# Reading a nanobody interface with a DUF2922 family protein

Target, a DUF2922 family protein or possibly one domain of it: MEKKTLQMVFTTQGGSTMTISVNDPKSNLTDNEVKSAMEELITLGVFTSSTGDPIAKKSAQIITQTTQELSLA

Starting binder, a nanobody (VHH): QVQLVESGGGLVQAGGSLRLSCAASGRTFGKYPDGWFRQAPGKERESVAAINWYGDRIHYADSVKGRFTISRDNSKNTVYLQMNSLKPEDTAVYYCAAFVLTDEPRGRYDVYWGQGTQVTVSS

Folding the sequences together gives this model.
């Protein structure tokens, strides 16, 4: 079974990081669409962490995870 | 996990009002912000409004400021969007989102979406 997750990592006010993840991102997602989404999320102003609010984009990646169940019978 | 169900959409004439509701059920982790997003035909999904858990941080898109109001009732696990002075340009599928905190020490949020509710504003 395969899962894809978009991870968007932000720098916080206190110099640490915050991550917002979206499951099953669309298959033709472009770098510019991710940049715009991250900028929009910063603008919403509703996120915080122990080290403050997100203030800048840091990184983004699509993680693909594959799970194979094994037979134990 | 969190299941979100939107309601309150429909057909309304320009200048009219609608109130959308987003009820959350299932297990939640912590106190999390919510948002309303919309997607018109042929356009990208865009933010409309967002609210933190306590209701003391609120954001509106410029195109809806003064016409839409986001609110929440945490005793009912429900977020609302009051839409007044509706315009044909507001026609879209409206989605609620919950940004559920899944790793509190590391500040990790997972996004959960509802199925969407259609809002159609006729002239």
């Amino acid at each position: 079974m395969e899962k894809k997750t978009l991870q968007m990592v932000f720098t916080t006010q206190g110099g640490s990081t915050m991550t917002i993840s979206v499951n099953d991102p669309k298959s033709n997602l472009t770098d510019n669409e991710v940049k715009s989404a991250m900028e929009e999320l910063i603008t919403l102003g509703v996120f915080t962490s122990s080290t403050g609010d997100p203030i800048a984009k840091k990184s983004a990646q699509i993680i693909t995870q594959t799970t194979q169940e094994l037979s134990l019978a | 996990q969190v299941q979100l169900v939107e309601s309150g959409g429909g057909l309304v004439q320009a200048g009219g009002s609608l109130r959308l509701s987003c009820a959350a059920s299932g297990r939640t982790f912590g106190k999390y912000p919510d948002g309303w997003f919309r997607q018109a035909p042929g356009k990208e999904r865009e933010s409309v409004a967002a609210i933190n858990w306590y209701g003391d941080r609120i954001h509106y898109a410029d195109s809806v400021k003064g016409r839409f109001t986001i609110s929440r009732d945490n005793s009912k696990n429900t977020v609302y969007l009051q839409m007044n002075s509706l315009k044909p340009e507001d026609t879209a599928v409206y989605y609620c989102a919950a940004f559920v905190l899944t790793d509190e020490p590391r500040g990790r949020y997972d996004v959960y979406w509802g199925q969407g509710t259609q809002v159609t504003v006729s002239s």

The site combines a target strand from T17 to N23, helical residues including E40, L41 and L44, and a loop running from G45 to D53. The binder's CDR3 pairs with the strand through backbone hydrogen bonds, while CDR1 and CDR2 gather around the nonpolar target residues L44, V46 and F47. Numbering is sequential along each chain, not an antibody scheme.

All structures and binding effects here come from computer predictions, with no laboratory measurement behind them. Each round swaps binder residues in the baseline, the best design so far, and compares the result with it.

## Round 1

Q: In CDR2, A50 rests on target L44 and V46. R57 lies against target V46, hydrogen-bonds to the G45 backbone and forms a salt bridge with D53. Would A50->W + R57->K be predicted to mature affinity?

A: No, predicted affinity erodes, and the baseline stays. W50 reaches further, to target L41 and F47, but K57 loses the hydrogen bond and salt bridge. Binder F99 also leaves target L41, and binder V111 leaves target V22. The bulky ring may crowd its neighbours, though either swap could be responsible.

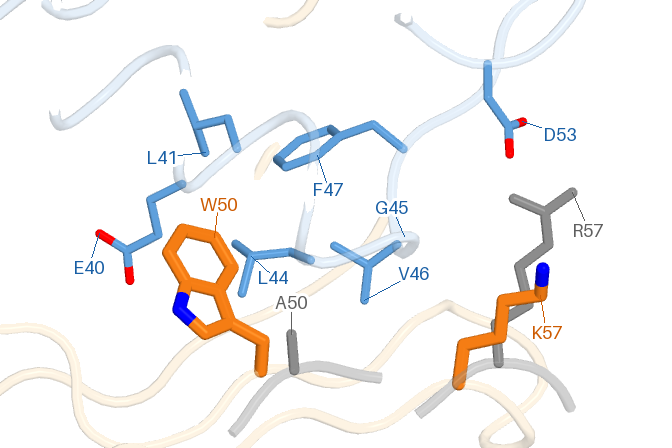
A50->W + R57->K near target L41, L44, V46, F47 and D53, with old side chains gray, new ones orange and target residues blue. Here and below, any dashes link polar atoms that lie close in one sampled model; only those that persist from model to model count as bonds in the text.

## Round 2

Q: A50 sits on target L44 and V46, while its CDR2 neighbour I51 only grazes V46. Is the A50->S + I51->Y variant modelled as a stronger binder than the baseline, or a weaker one?

A: A much weaker one in the model, so it is dropped. No reliable pose emerges, leaving no new contacts to interpret. A hydroxyl may suit this nonpolar patch poorly, or tyrosine may disturb CDR2.

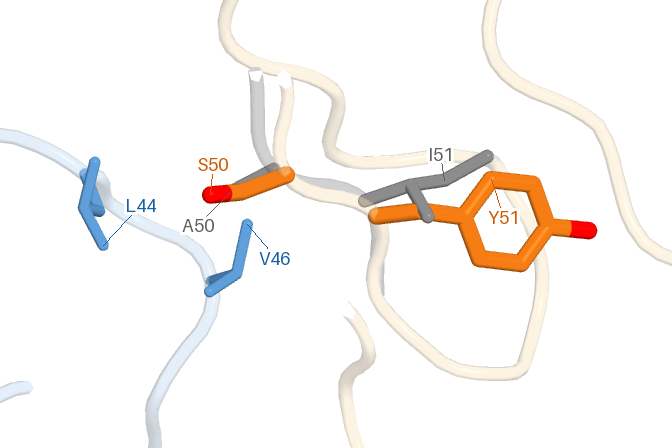
A50->S + I51->Y with target L44 and V46.

## Round 3

Q: In CDR3, R108 skims target T19. Y109 packs against target M18 and I20, pairs backbones with T19 and S21, and hydrogen-bonds to the T48 backbone. Is predicted binding impaired by R108->E + Y109->L?

A: Yes, it is impaired, and neither swap is kept. E108 gains a hydrogen bond to target N23, but L109 retains only its contacts with I20 and S21. Losing the backbone link to target T19 suggests looser strand pairing, which either swap might cause.

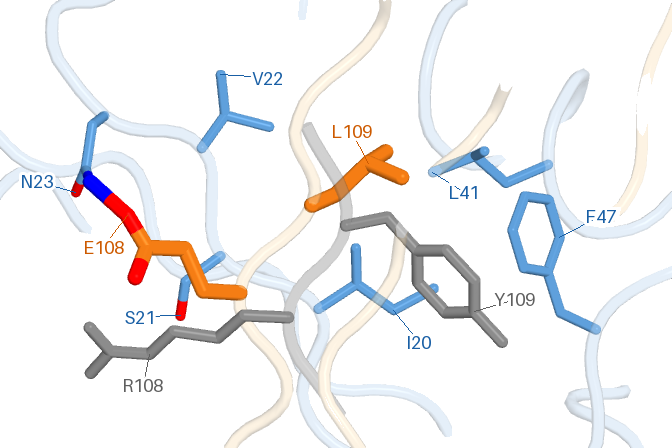
R108->E + Y109->L near target I20, S21, N23 and F47, with the old binder laid onto the new pose.

## Round 4

Q: F99 in CDR3 nestles against target L41 and F47. Does F99->I make the binder stickier in the model?

A: No, it is predicted to be less sticky, so F99 stays. I99 still meets target F47 but no longer L41. Isoleucine is also hydrophobic, yet probably lacks the ring's reach and shape for bridging the helix and loop.

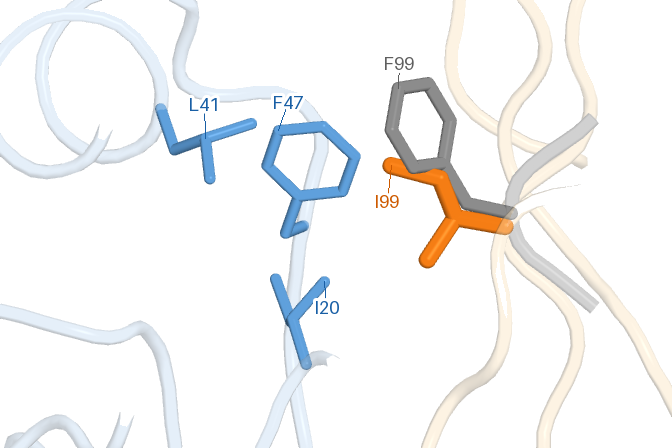
F99->I with target I20, L41 and F47.

## Round 5

Q: P33 in CDR1 leans on target V46 and F47. Would P33->L be expected to strengthen the binder's grip?

A: No, the predicted grip weakens, and the swap is discarded. L33 touches the same target residues, so the contacts do not explain the loss. A larger nonpolar side chain seems to offer no advantage here.

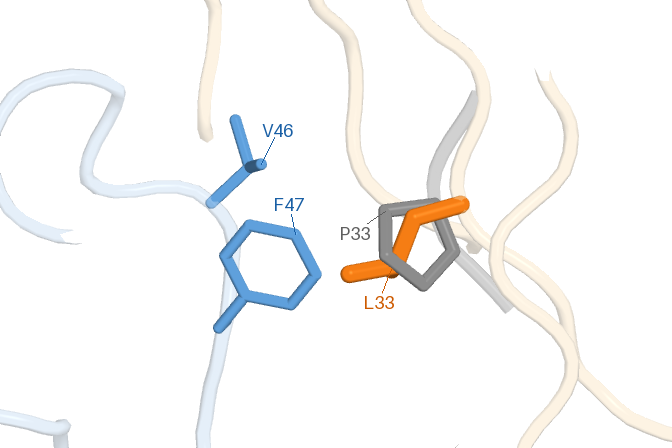
P33->L with target V46 and F47.

## Round 6

Q: In CDR2, A50 contacts target L44 and V46, and N52 also rests on V46. Would A50->V + N52->L count as affinity-maturing in the prediction?

A: No, predicted affinity falls sharply, and the baseline holds. Both new residues keep the old partners, so the contacts give no clear cause. Branched side chains may fit awkwardly around target V46 despite matching its nonpolar character.

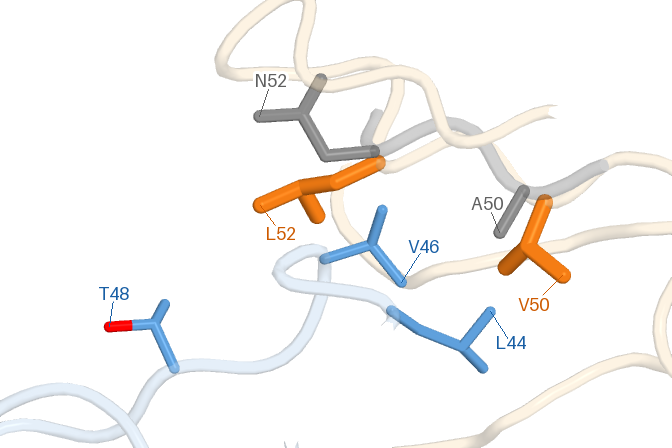
A50->V + N52->L with target L44, V46 and T48.

## Round 7

Q: R57 engages the target's G45 backbone, V46 and D53, while F99 spans target L41 and F47. Does R57->K + F99->Y give a stronger or a weaker predicted binder?

A: A weaker one, which is set aside. K57 keeps only the salt bridge to target D53, and Y99 keeps only F47. Binder P105 gains a backbone hydrogen bond to target S50, while binder S47 loses a hydrogen bond to target E40. Lysine preserves charge but lacks arginine's broad hydrogen-bonding head, and tyrosine brings a hydroxyl to nonpolar surroundings. Either could matter.

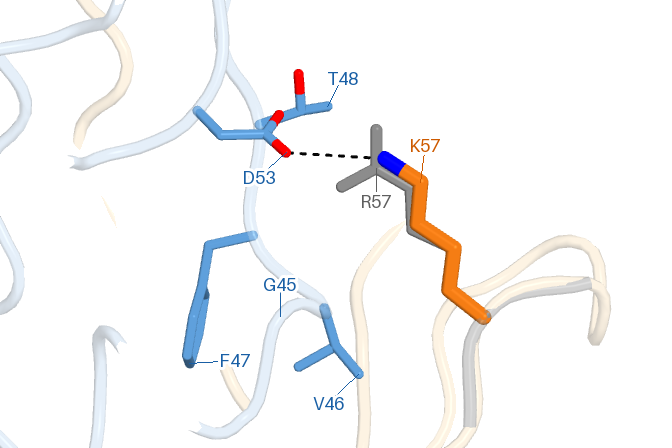
R57->K with target G45, V46, F47, T48 and D53.

## Round 8

Q: H59 in CDR2 lies against target T43 and L44 on the helix. Does H59->L impair modelled binding?

A: Yes, it does, and H59 remains. L59 has the same partners, leaving the drop unexplained by contacts. Histidine's flat, partly polar ring may suit this spot better.

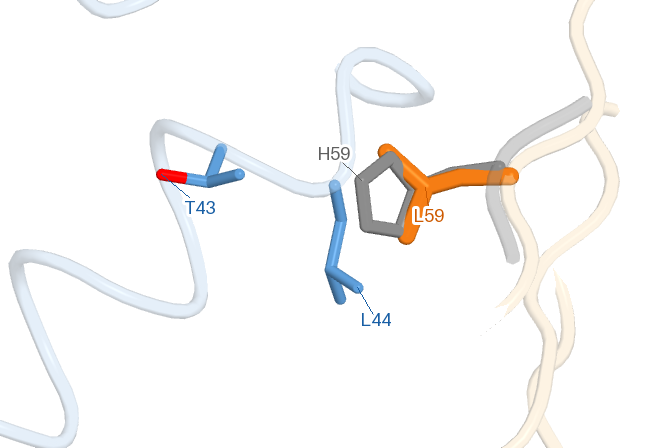
H59->L with target T43 and L44.

## Round 9

Q: P33 touches target V46 and F47. In CDR3, V111 pairs backbones with target S21 and packs against V22. Does P33->V + V111->N make the binder stickier in the prediction?

A: No, it is predicted to be far less sticky, and both swaps are dropped. V33 keeps proline's partners. N111 hydrogen-bonds to the target S21 backbone, but the backbone pairing and V22 packing disappear. Binder A50 and F99 also lose target L44 and L41, respectively. Disturbed strand pairing is a plausible cause, though V33 may contribute.

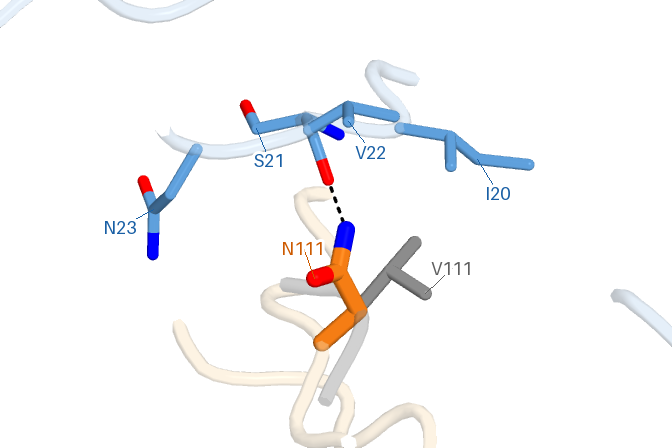
V111->N with target I20, S21, V22 and N23.

## Round 10

Q: I58 in CDR2 has no lasting target contact, while V111 holds target S21 and V22. Would I58->T + V111->A strengthen the computed grip?

A: No, predicted binding stays roughly where it was, so the baseline is unchanged. T58 finds no steady partner, and A111 loses target V22 but keeps the backbone pairing with S21. Binder F99 picks up target I20 as binder R57 leaves V46. At 111, the backbone link may matter more than side-chain packing.

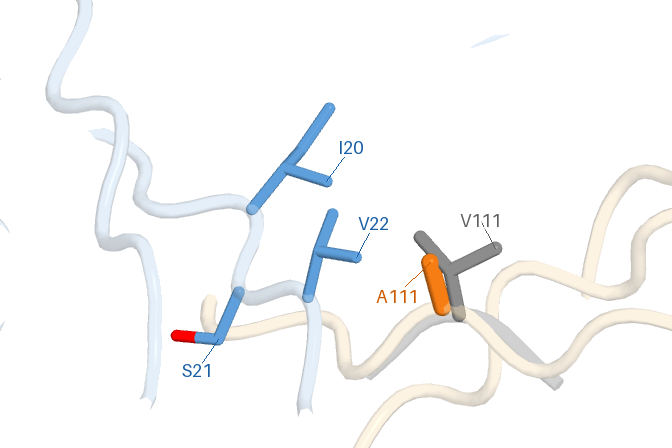
V111->A with target I20, S21 and V22.

## Round 11

Q: P33 sits against the nonpolar target residues V46 and F47. Would P33->D be considered affinity-maturing in the model?

A: Yes, predicted affinity improves, and D33 enters the baseline. It only brushes target V46 and F47, so the contacts do not account for the gain. Given the leucine result, a small polar residue may suit this position better than added hydrophobic bulk.

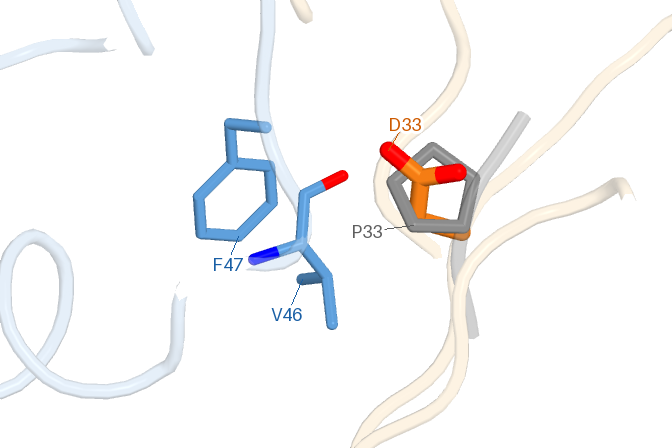
P33->D with target V46 and F47.

## Round 12

Q: In CDR3, L101 has no steady target partner. Y109 now packs against target M18, I20 and F47, pairs backbones with T19 and S21, and hydrogen-bonds to the T48 backbone. Is the L101->E + Y109->V variant predicted to be stronger or weaker?

A: A stronger binder in the model, and both swaps carry forward. E101 lies against target S49 and S50, hydrogen-bonding to the side chain and backbone of S50. V109 gives up target F47 and T48 but, unlike the earlier leucine, preserves M18 packing and the T19 pairing. Binder A50 trades target L44 for F47, and binder S47 loses some contact with target E40. A carboxylate suits a serine-rich loop and valine suits a strand, so both may help.

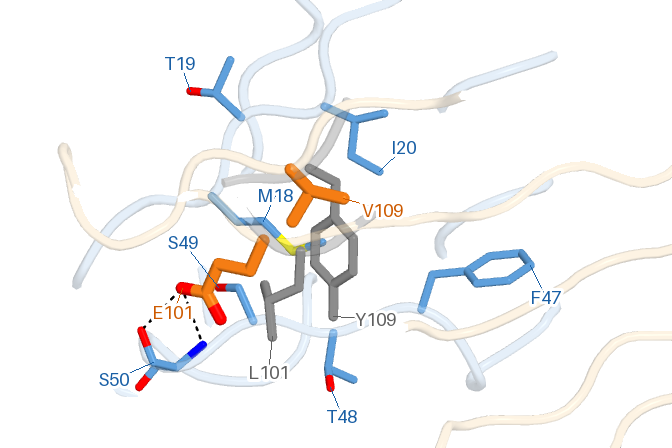
L101->E + Y109->V near target M18, T19, I20, S49 and S50.

## Round 13

Q: In CDR3, P105 makes no regular target contact, and D110 just grazes target S21. Is predicted binding impaired by P105->E + D110->Q?

A: Not at all; it is enhanced, and both swaps join the baseline. Q110 packs against target S21 and hydrogen-bonds to its backbone. E105 only skims target T51, but neighbouring binder E104 now meets target S50. Glutamine's longer, neutral side chain may reach the strand better, and removing proline may let CDR3 settle. Their contributions cannot be separated.

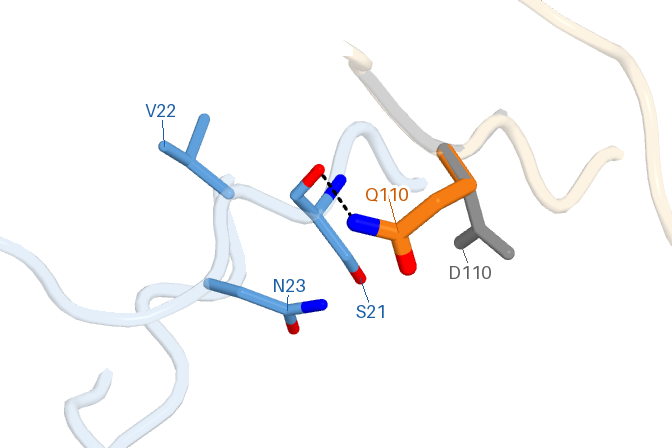
D110->Q with target S21, V22 and N23.

## Round 14

Q: D34 in CDR1 lightly touches target F47, and A50 now rests on target V46 and F47. Does D34->W + A50->G make the modelled binder stickier?

A: No, it is predicted to be much less sticky, and the baseline stands. W34 and G50 make only glancing contact. Binder D33 gains contacts with target T48 and binder F37 meets L44, but binder S47 and R57 lose their packing on target L44 and V46, respectively. Removing alanine's methyl may leave a gap, or tryptophan may push the surfaces out of alignment.

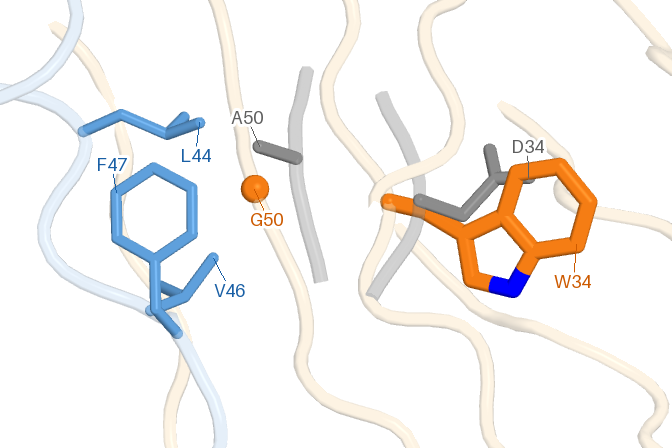
D34->W + A50->G with target L44, V46 and F47.

## Round 15

Q: In the current baseline, D33 packs against target F47 and hydrogen-bonds to the T48 backbone. Would D33->W strengthen the predicted grip?

A: No, the predicted grip weakens, so D33 stays. W33 covers target V46 and F47 and hydrogen-bonds to the V46 backbone instead of T48. Nearby contacts shuffle, with binder A50 trading target F47 for L44 and binder E101 losing target S49. As with leucine, bulk seems unhelpful here.

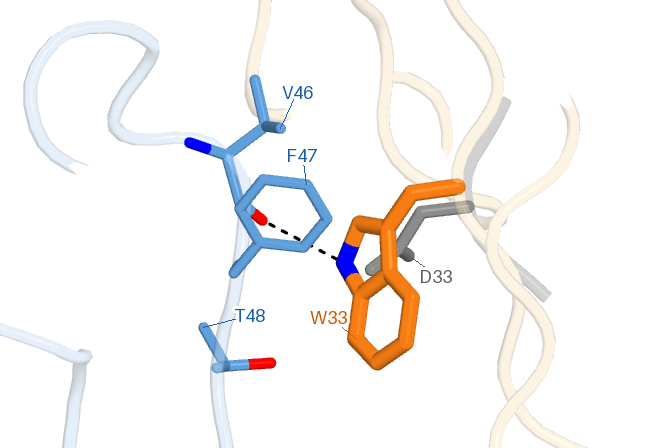
D33->W with target V46, F47 and T48.

## Round 16

Q: N52 now only brushes target V46, while F99 sits among target I20, L41 and F47. Would N52->I + F99->W be expected to mature affinity?

A: No, predicted affinity erodes badly, and neither swap is kept. I52 remains marginal. W99 contacts target V46 and F47 but loses I20 and L41. Binder F37 gains target L44, V46 and F47, while binder D33 loses F47 and T48. The larger ring may shift the whole fit, although I52 could share responsibility.

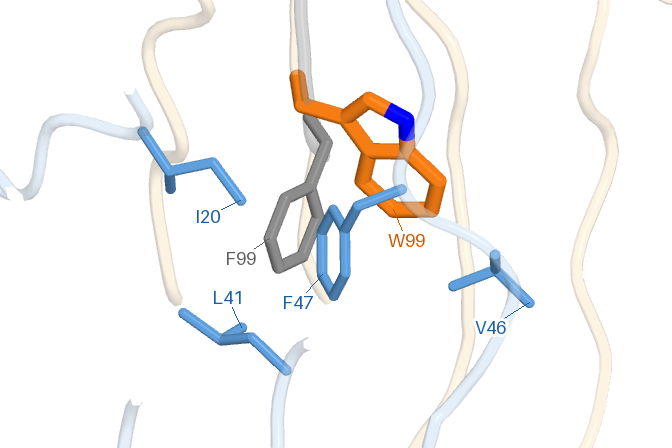
F99->W with target I20, L41, V46 and F47.

## Round 17

Q: R106 in CDR3 makes only slight contact with target T17 and T51. Is the R106->L variant modelled as stronger or weaker?

A: Neither; it is predicted to bind about equally, and R106 is retained. L106 is just as peripheral, which probably explains why losing the charge matters little.

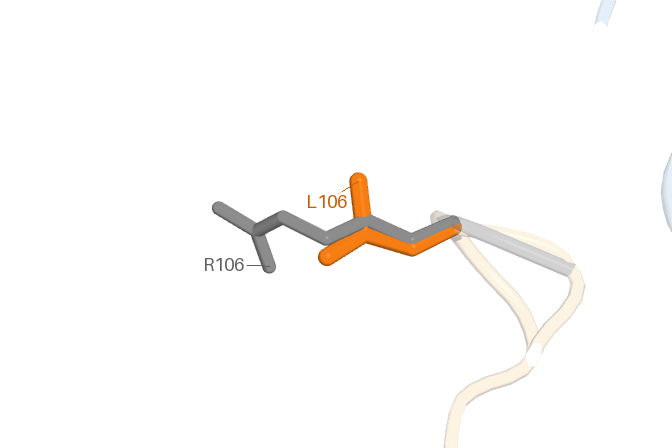
R106->L, with no target residue close enough to be drawn.

## Round 18

Q: F99 contacts target I20, L41 and F47, while V111 pairs with target S21 and packs against V22. Does F99->Y + V111->I impair computed binding?

A: Yes, it is impaired, and the baseline stays. Y99 loses target I20, which I111 picks up while keeping valine's contacts. Binder S47 again loses its hydrogen bond to target E40. Tyrosine appears in both this pair and round 7, making it a suspect, but it is never tested alone.

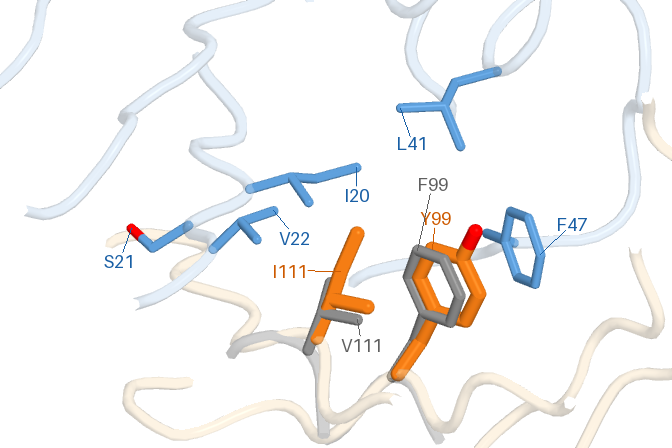
F99->Y + V111->I with target I20, S21, V22, L41 and F47.

## The resulting design

The best design comes from round 13 and carries P33->D + L101->E + P105->E + Y109->V + D110->Q. It is predicted to bind far better than the start, with a confidently modelled interface.

Final sequence: QVQLVESGGGLVQAGGSLRLSCAASGRTFGKYDDGWFRQAPGKERESVAAINWYGDRIHYADSVKGRFTISRDNSKNTVYLQMNSLKPEDTAVYYCAAFVETDEERGRVQVYWGQGTQVTVSS

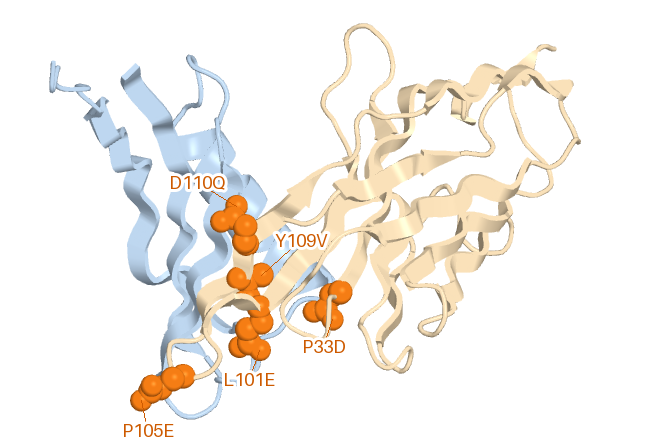
The final complex, with the target pale blue, the binder pale orange and side chains that differ from the start as orange spheres.

## What this target wants

The predictions favor a CDR3 that pairs with target T19 and S21 through the backbones of binder G107, V109 and V111. Valine at 109 covers target M18 and I20, and glutamine at 110 adds a hydrogen bond. Position 111 appears to tolerate alanine, whereas the asparagine variant loses the pairing.

Against the nonpolar patch, the predictions favor phenylalanine at binder 99, spanning target I20, L41 and F47, and a small alanine at 50. Every variant replacing either fares worse, though only F99->I is tested alone. Histidine at 59 is preferred to leucine against target L44.

Around the target loop, they favor polar binder residues: aspartate at 33 near the T48 backbone, glutamate at 101 against S49 and S50, and arginine at 57 linking G45 and D53. Binder 106 appears to contribute little.

The predictions argue against adding hydrophobic bulk at binder 33, 50 or 52, and against assuming that similar residues are interchangeable at 57 or 99. Much of this evidence comes from paired swaps, but it points toward a close fit in the nonpolar centre, intact strand pairing and hydrogen bonds around the edge.